A binder at this site faces a mixed chemical problem. The target, an acyl carrier protein from Sphingomonadales, presents loops rich in aspartate and glutamate beside a helix where arginine sits among hydrophobic side chains. The binder, an antibody Fv, meets both surfaces at once.

Target sequence: MPVVTIEQLGEIVRDVFDDEVAEITEETTARDVEGWDSLNHIRFMVTVEQRFNVRFTSREVESLHNVGDLLKALNSKSPS

Starting binder: VH: QVQLVQSGAELKKPGSSVKVSCKASGYDLTYEILNWVKQAPGQGLEWIGRILAYPNNIHYNQDFKDKATLTVDKSTNTAYMELSSLRSEDTAVYYCARAKRYRLYDWGQGTLVTVSS VL: DIQMTQSPSTLSASVGDRVTITCKASENVDKRLSWYQQKPGKAPKLLIYGTSKLRTGVPSRFSGSGSGTDFTLTISSLQPDDFATYYCGQYHSSTWTFGQGTKVEVK

This is the structural model for those sequences.
């Protein structure tokens, strides 16, 4: 069963927000990444949903405060 | 090898409508932000709006929200912009363009819409 | 809405000249500014993004600088292929706005 890694999320962050984004950590927030506005947040989440074949509700998205929260949520949704 | 290929020139009468197409190849338009831009003859660039087809997130320039309608047909990987109630000031070249963050990275070749009585 | 003002509107220059085009934003846009080149009958072409980053394949005679509200496009030594209209564009709050353009024409 594949575990979603921070490296995979980092690739998506750099794809959506540009190659200029520094390495991300589990503490990284939207405020730490220039250009993480509401539209690009939607595109980021849709890209994550597509890449890992998962779905998030609006409420779930609102509960995510950093990359670490997203990583945990993704790994809790992965089918065995 | 990303490409955006737009439909051909249109000659329209006032009061009619037109639907301009923008077919993407090299990426899945469903998950990309696509923008539309107007350029009237001899004028600069004016942003019309953008669409992210999934989850159908659309935003219009206020000046165009009663003029333009943006859609994407996922099955053909084609975006459309429909302009309604055409008037002479709608005469322009219309571009589709793929956005990546702070840049309009790939542009279609443009579609000339001419509105004359 | 953010207004983008380019100057000059028209610039006459000769091959070999150093050309400077400015773009002023009505509000702070940080580095969220891009430059586009457009030739007659063609779509605009991205030259510079993030204020100073050259798109792959753009000649090194093009450069961009600035931040906040004041931005500059420079062509260090104008070539025949550089006679065109140049636009700055910025992205803010899910919208795009553009400068009115600067036409660089043969002196």
């Amino acid at each position: 069963m594949p575990v979603v890694t921070i490296e995979q999320l980092g690739e998506i962050v750099r794809d959506v927000f540009d190659d200029e984004v520094a390495e991300i950590t589990e503490e990284t927030t939207a405020r730490d990444v220039e250009g993480w506005d509401s539209l690009n947040h939607i595109r980021f989440m849709v890209t994550v949903e597509q890449r890992f074949n998962v779905r998030f509700t609006s409420r779930e998205v609102e509960s995510l405060h950093n990359v670490g929260d997203l990583l945990k949520a993704l790994n809790s949704k992965s089918p065995s | 090898q990303v490409q955006l290929v737009q439909s051909g020139a249109e000659l329209k009468k006032p009061g009619s409508s037109v639907k301009v197409s923008c077919k993407a190849s090299g990426y899945d338009l469903t998950y990309e932000i696509l923008n539309w831009v107007k350029q009237a003859p001899g004028q600069g660039l004016e942003w019309i709006g953008r669409i992210l087809a999934y989850p159908n997130n659309i935003h219009y320039n206020q000046d165009f929200k009663d003029k333009a309608t943006l859609t994407v047909d996922k099955s053909t990987n084609t975006a459309y912009m429909e302009l309604s109630s055409l008037r002479s000031e709608d005469t322009a070249v219309y571009y589709c363009a793929r956005a990546k963050r702070y840049r309009l990275y790939d542009w279609g070749q443009g579609t000339l819409v001419t509105v004359s009585s | 809405d953010i207004q983008m003002t380019q100057s000059p509107s028209t610039l006459s220059a000769s091959v070999g000249d150093r050309v400077t085009i400015t773009c002023k934003a009505s509000e702070n846009v940080d580095k969220r500014l891009s430059w586009y080149q457009q030739k007659p009958g063609k779509a605009p072409k991205l030259l510079i993004y993030g204020t100073s980053k050259l798109r792959t394949g753009v000649p090194s005679r093009f450069s961009g600088s600035g931040s906040g509200t004041d931005f500059t496009l420079t062509i260090s030594s104008l070539q025949p292929d550089d006679f065109a209209t140049y636009y700055c564009g910025q992205y803010h709050s899910s919208t795009w706005t553009f400068g009115q353009g600067t036409k660089v024409e043969v002196k």

All structures and binding effects here are computed predictions, and none is an experimental finding. Residues are numbered sequentially along each chain, without an antibody numbering scheme. Each mutant is built on the running best and compared with it.

## Mutant 1: heavy-chain 55

Heavy-chain Pro55, in CDR-H2, rests against target Ile42. Is changing Pro55 to Tyr a gain or a loss for binding?

Prediction: Seemingly a loss. The mutant has no reliable pose, so its contacts are unknown. The loop may depend on proline's compact, rigid ring.

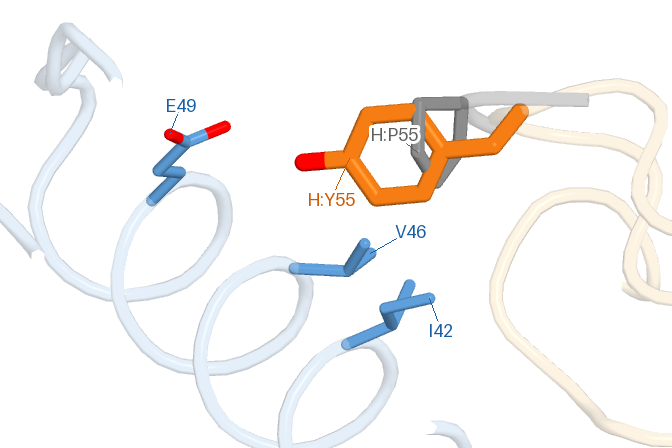
Heavy-chain Pro55 to Tyr near target Ile42, Val46 and Glu49, with the old side chain gray, the new one orange and target residues blue. Here and below, any dashes link polar atoms that lie close in one sampled model; some don't hold up in repeat predictions, and the text doesn't count them.

## Mutant 2: heavy-chain 54 and 101

Heavy-chain Tyr54 touches target Val46 and hydrogen-bonds to Arg55. Heavy-chain Arg101, in CDR-H3, contacts target Phe17 and Asp18 and forms a salt bridge with Glu34. What follows from changing Tyr54 to Arg and Arg101 to Gly?

Prediction: Greatly enhanced binding, and a new running best. Arg54 pairs with target Glu49, though it lies near the like-charged Arg55. Gly101 makes a backbone-to-backbone hydrogen bond with target Val16. Shedding a side chain may let the loop settle closer, but the two changes share the credit.

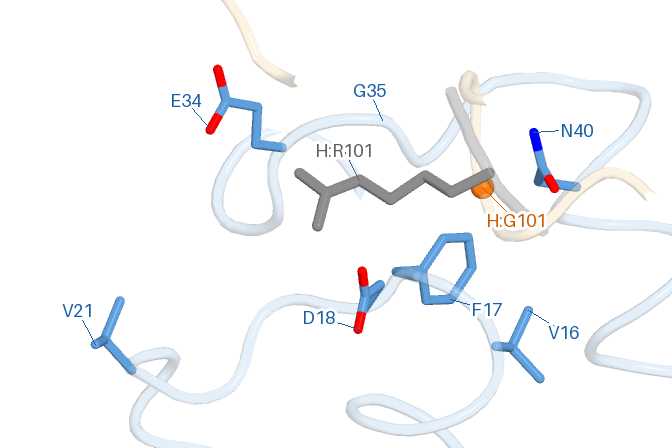
Heavy-chain Arg101 to Gly near target Val16, Phe17, Asp18 and Glu34.

## Mutant 3: heavy-chain 52

Heavy-chain Leu52, in CDR-H2, lies against target Ile42 and Arg43. Is Leu52 to Ser an upgrade?

Prediction: No, a large downgrade, with no dependable pose. Small, polar serine probably cannot replace leucine's hydrophobic contact with the helix.

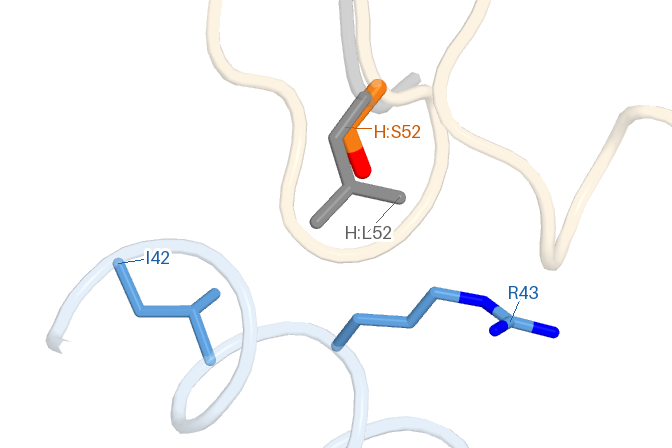
Heavy-chain Leu52 to Ser, laid onto the earlier design's pose, near target Ile42 and Arg43.

## Mutant 4: heavy-chain 103

Heavy-chain Arg103 forms a salt bridge with target Asp18. Should Arg103 to Tyr be considered a downgrade?

Prediction: No, an upgrade, and it is carried forward. Tyr103 holds no steady target contact here. However, the heavy-chain Gly101 backbone now bonds to target Asn40, heavy-chain Tyr102 meets Asp37, and light-chain Tyr49 bonds to Asp18. The benefit may come from how the neighbours settle.

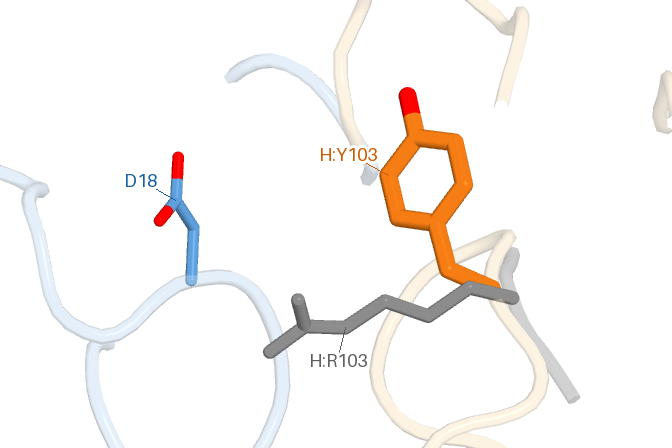
Heavy-chain Arg103 to Tyr near target Asp18.

## Mutant 5: heavy-chain 54, light-chain 91

Heavy-chain Arg54 sits near target Arg55, while light-chain Tyr91, in CDR-L3, touches and hydrogen-bonds to target Asp37. Are Arg54 to Phe and Tyr91 to Asn expected to increase affinity?

Prediction: No; a large decrease is expected. Phe54 meets target Val46 and removes the like-charge pairing, but Asn91 loses Asp37. That loss may matter, although neither change is isolated.

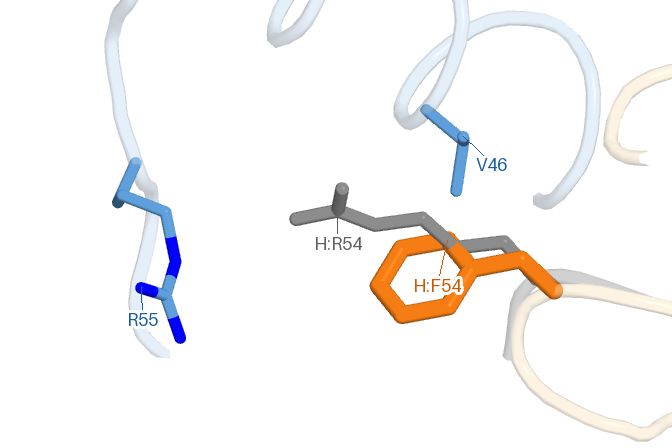
Heavy-chain Arg54 to Phe near target Val46 and Arg55.

## Mutant 6: heavy-chain 99, light-chain 32 and 93

Heavy-chain Ala99 and light-chain Ser93 have no steady target contact, and light-chain Arg32 only grazes target Glu34. Do Ala99 to Gln, Arg32 to His and Ser93 to Asp bring a gain or a loss?

Prediction: Seemingly a gain, and all three are kept. His32 rests on target Glu34, Gln99 brushes Asn40 and Arg43, and Asp93 makes no lasting contact. Heavy-chain Ile33 also reaches target Asn40. A snugger fit may outweigh the loss of light-chain Tyr49's bond to target Asp18.

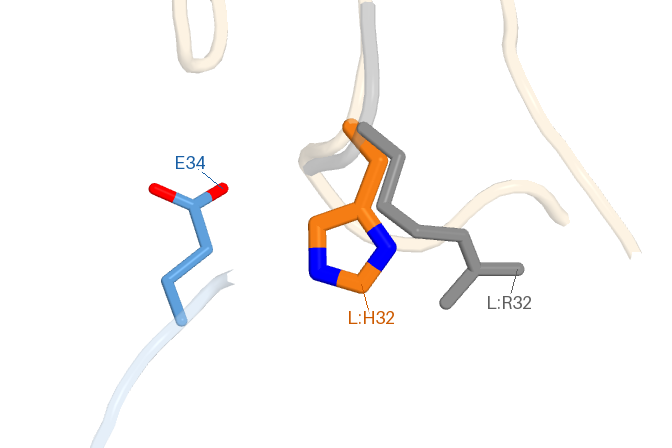
Light-chain Arg32 to His near target Glu34.

## Mutant 7: heavy-chain 32 and 55, light-chain 53

Heavy-chain Glu32 forms a salt bridge with target Arg43, heavy-chain Pro55 touches Ile42, and light-chain Lys53 pairs with Asp18 and Glu34. How do Glu32 to Gln, Pro55 to Phe and Lys53 to Glu affect binding?

Prediction: Greatly reduced binding. Phe55 spreads over target Ile42, Val46, Phe56, Ser58 and Val61. But Gln32 keeps only a hydrogen bond to target Arg43, and Glu53 loses its acidic partners. The added surface apparently cannot offset the lost charge pairs, and the ring may itself be unwelcome.

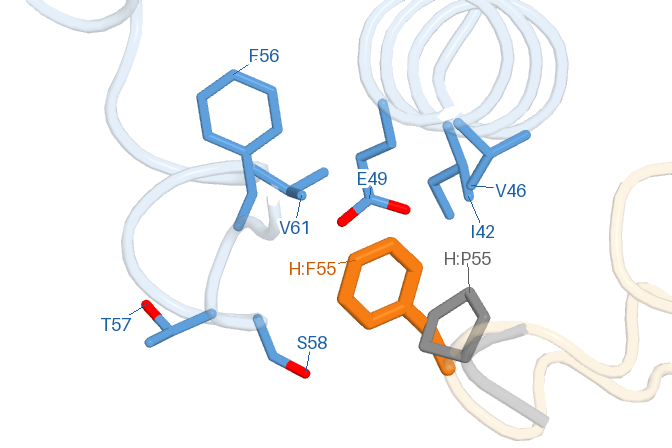
Heavy-chain Pro55 to Phe, with the old binder laid onto the new pose, near target Ile42, Val46, Phe56, Ser58 and Val61.

## Mutant 8: heavy-chain 101

The backbone of heavy-chain Gly101 hydrogen-bonds to target Val16 and Asn40. Is Gly101 to Lys an upgrade?

Prediction: No, a steep downgrade. Lys101 pairs with target Asp19 and touches Asp15, Phe17 and Asp18, yet both backbone bonds disappear, as does heavy-chain Lys100's bond to target Arg14. Even a suitably charged side chain seems to obstruct the loop's close approach.

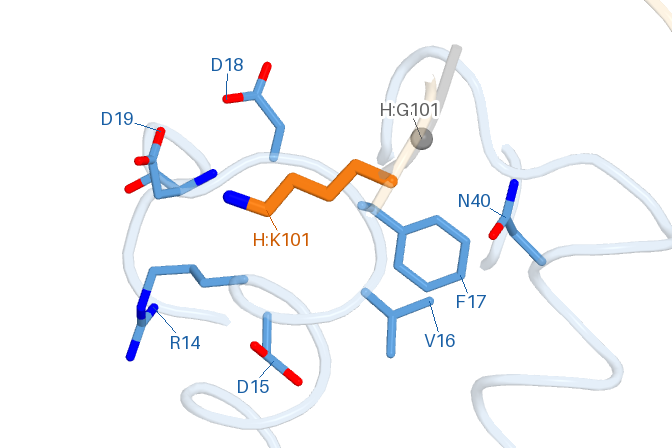
Heavy-chain Gly101 to Lys near target Val16, Phe17, Asp19 and Asn40.

## Mutant 9: light-chain 91

Light-chain Tyr91 hydrogen-bonds to target Asp37. Does Tyr91 to Ala count as a downgrade?

Prediction: Yes, a downgrade. Ala91 has no steady target contact, suggesting that this position needs a side chain able to reach Asp37.

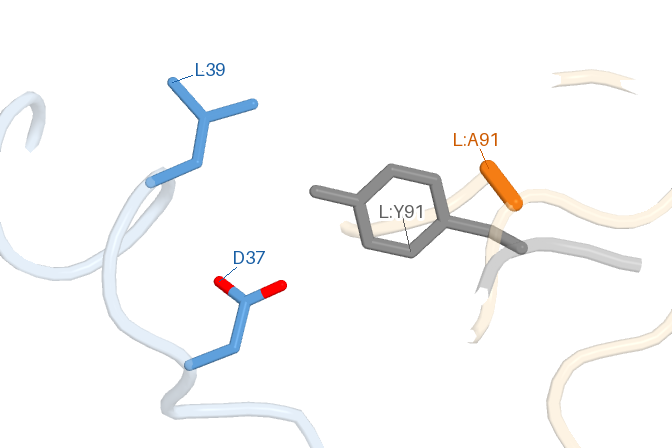
Light-chain Tyr91 to Ala near target Asp37 and Leu39.

## Mutant 10: heavy-chain 100 to 102

Heavy-chain Lys100 bonds to the target's Arg14 backbone, lies along Asp15, Phe17 and Asp18, and pairs with Asp19. Heavy-chain Gly101 bonds to target Val16 and Asn40, and heavy-chain Tyr102 covers Glu34, Gly35 and Asp37. Should Lys100 to Gly, Gly101 to Lys and Tyr102 to Ile raise affinity?

Prediction: No; a sharp fall is expected. Lys101 takes over target Asp19 and keeps the Asn40 bond, but the Arg14 and Val16 bonds vanish. Gly100 loses contact and Ile102 only skims the target. The lysine's exact placement probably matters as well as its charge.

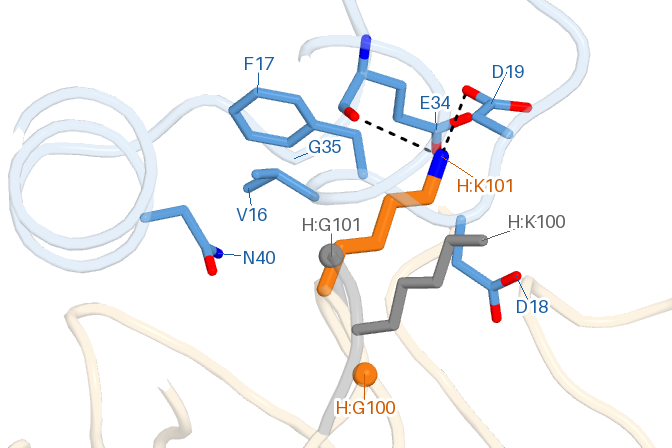
Heavy-chain Gly101 to Lys and Lys100 to Gly near target Val16, Phe17, Asp19 and Asn40.

## Mutant 11: light-chain 94

Light-chain Ser94, in CDR-L3, brushes target Leu39. Is Ser94 to Asp a gain or a loss?

Prediction: Seemingly a gain, and it joins the running best. Asp94 touches target Leu39 just as lightly, so the contacts do not explain the result.

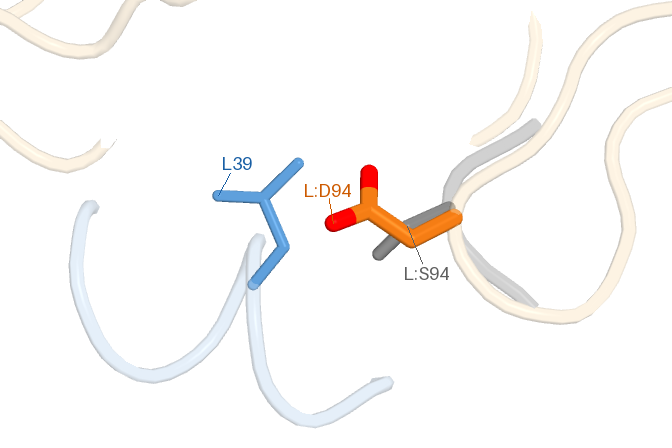
Light-chain Ser94 to Asp near target Leu39.

## Mutant 12: heavy-chain 28 and 54

Heavy-chain Asp28 has no steady target contact, while heavy-chain Arg54 rests on target Val46 near Arg55. What is the consequence of Asp28 to Thr with Arg54 to Gly?

Prediction: Essentially unaltered binding, so the running best stands. Neither new residue holds the target, but heavy-chain Pro55 picks up target Val46. Arg54 appears dispensable, which hints that Gly101 is the more useful change in mutant 2.

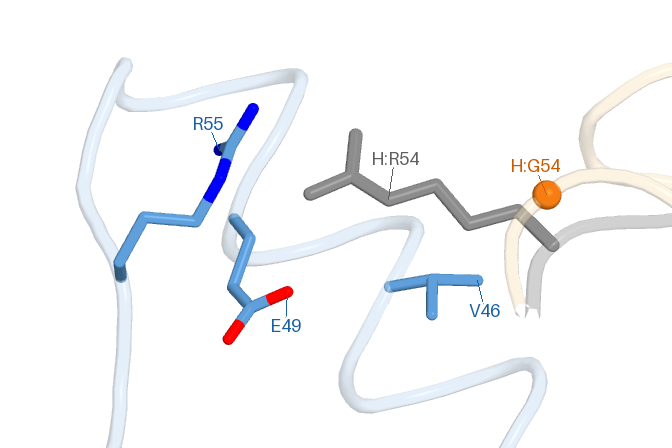
Heavy-chain Arg54 to Gly near target Val46, Glu49 and Arg55.

## Mutant 13: heavy-chain 102

Heavy-chain Tyr102 covers target Glu34, Gly35 and Asp37. Is Tyr102 to His an upgrade?

Prediction: No, more of a sidegrade, and it is not kept. His102 hydrogen-bonds to target Asp37 and the Gly35 backbone, while heavy-chain Tyr103 loses a bond it has acquired to target Glu34. The exchanges may roughly cancel.

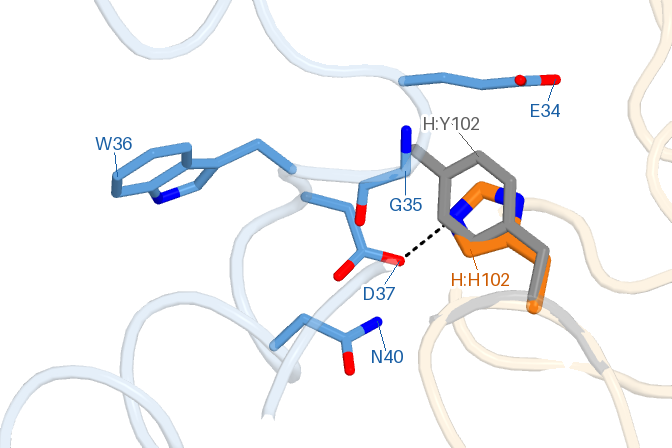
Heavy-chain Tyr102 to His near target Glu34, Gly35 and Asp37.

## Mutant 14: light-chain 31, 49 and 91

In the light chain, Lys31 grazes target Glu34, framework Tyr49 bonds to target Glu20, and Tyr91 bonds to target Asp37. Are Lys31 to Ser, Tyr49 to Arg and Tyr91 to His together a downgrade?

Prediction: No, essentially a lateral move, leaving the running best in place. Arg49 forms salt bridges with target Asp18 and Glu20, and Ser31 still grazes Glu34. His91 only brushes target Asp37, and light-chain Lys53 loses Glu34. The new charge pairs may balance these losses.

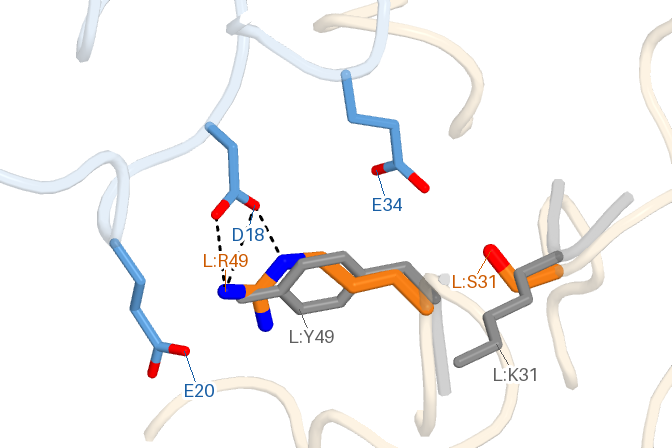
Light-chain Tyr49 to Arg and Lys31 to Ser near target Asp18, Glu20 and Glu34.

## Mutant 15: heavy-chain 52

Heavy-chain Leu52 lies against target Ile42 and Arg43. Is Leu52 to Tyr expected to increase affinity?

Prediction: No; a large decrease is expected. Tyr52 touches the same residues, but heavy-chain Pro55 loses target Ile42. With serine also disfavoured, this spot seems to need leucine's size and shape.

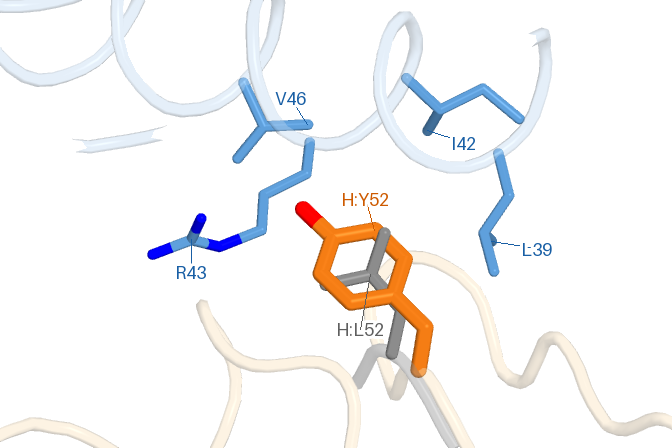
Heavy-chain Leu52 to Tyr near target Leu39, Ile42, Arg43 and Val46.

## Mutant 16: heavy-chain 54 and 101

Heavy-chain Arg54 touches target Val46, and heavy-chain Gly101 bonds to target Val16 and Asn40. Do Arg54 to Tyr and Gly101 to Leu amount to a gain or a loss?

Prediction: Seemingly a heavy loss. Tyr54 keeps target Val46. Leu101 meets target Phe17, Asp18 and Gly35 but gives up both backbone bonds, and heavy-chain Lys100 loses target Arg14. Bulk at 101 is the likely cause, as with lysine.

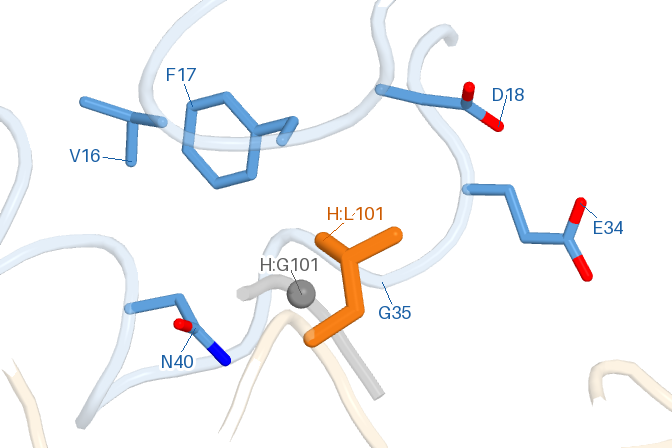
Heavy-chain Gly101 to Leu near target Val16, Phe17, Asp18, Gly35 and Asn40.

## Mutant 17: heavy-chain 52 and 103

Heavy-chain Leu52 contacts target Ile42 and Arg43, and heavy-chain Tyr103 touches and bonds to target Glu34. What do Leu52 to Thr and Tyr103 to Thr mean for binding?

Prediction: Sharply reduced binding. Thr52 merely grazes target Leu39 and Thr103 has no steady contact. Heavy-chain Tyr102 and light-chain His32 also leave target Glu34. Both threonines are probably too short, though their effects cannot be separated.

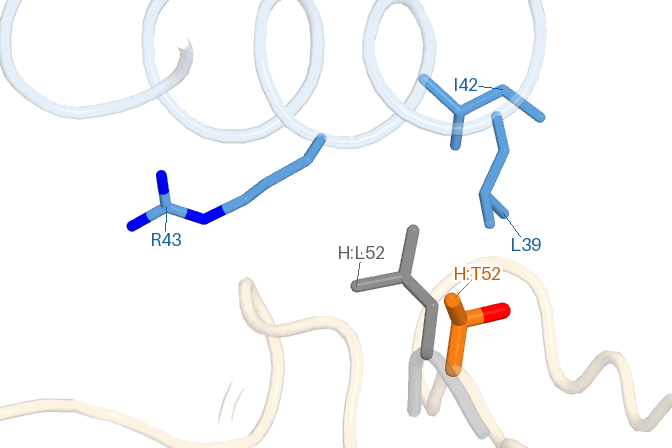
Heavy-chain Leu52 to Thr near target Leu39, Ile42 and Arg43.

## Mutant 18: heavy-chain 100

Heavy-chain Lys100 bonds to the target's Arg14 backbone, lies along Asp15, Val16 and Phe17, and pairs with Asp19. Is Lys100 to Phe an upgrade?

Prediction: No, a major downgrade. The pose shifts, with Phe100 against target Asp15, Val16 and Arg43, and heavy-chain Leu52 parts from Arg43. The ring can supply neither lysine's hydrogen bond nor its salt bridge, which probably anchor the loop.

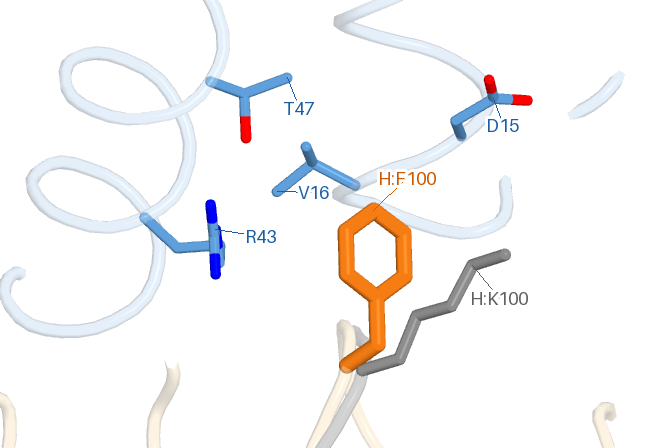
Heavy-chain Lys100 to Phe, with the old binder laid onto the new pose, near target Asp15, Val16, Arg43 and Thr47.

## What does this target want?

The overall best is mutant 11, predicted to bind far better than the start, with a confidently modelled interface. It carries heavy-chain Arg54, Gln99, Gly101 and Tyr103, and light-chain His32, Asp93 and Asp94.

Final binder: VH: QVQLVQSGAELKKPGSSVKVSCKASGYDLTYEILNWVKQAPGQGLEWIGRILARPNNIHYNQDFKDKATLTVDKSTNTAYMELSSLRSEDTAVYYCARQKGYYLYDWGQGTLVTVSS VL: DIQMTQSPSTLSASVGDRVTITCKASENVDKHLSWYQQKPGKAPKLLIYGTSKLRTGVPSRFSGSGSGTDFTLTISSLQPDDFATYYCGQYHDDTWTFGQGTKVEVK

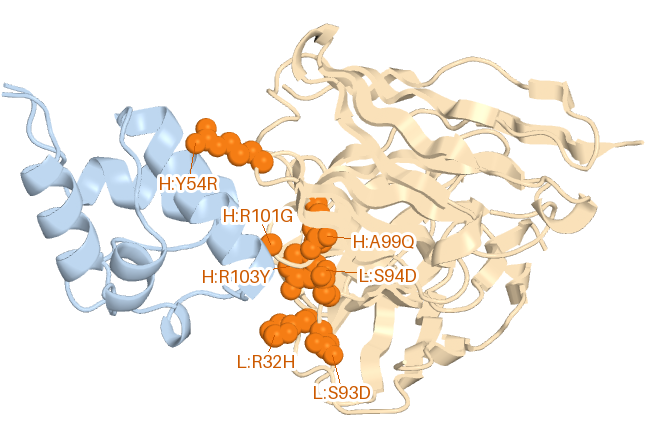
The final complex, with the target pale blue, the binder pale orange and side chains that differ from the start as orange spheres.

Along the target's acidic loops, the predictions favor heavy-chain Lys100 reaching Arg14 and Asp19, followed by a glycine whose backbone can meet Val16 and Asn40. They favor tyrosine or histidine at heavy-chain 102, tyrosine at heavy-chain 103, and light-chain Tyr91 for target Asp37.

On the helix, they favor heavy-chain Leu52 and Pro55 against target Ile42, while heavy-chain 54 seems less demanding. The charge pairs of heavy-chain Glu32 with target Arg43, and light-chain Lys53 with target Asp18 and Glu34, look worth keeping, though neither is tested alone.

The predictions disfavor bulk at heavy-chain 101, smaller polar or aromatic replacements at heavy-chain 52, and aromatic rings at heavy-chain 55 or 100. An extra salt bridge or a wider contact does not appear to repay disturbing the close backbone fit of CDR-H3.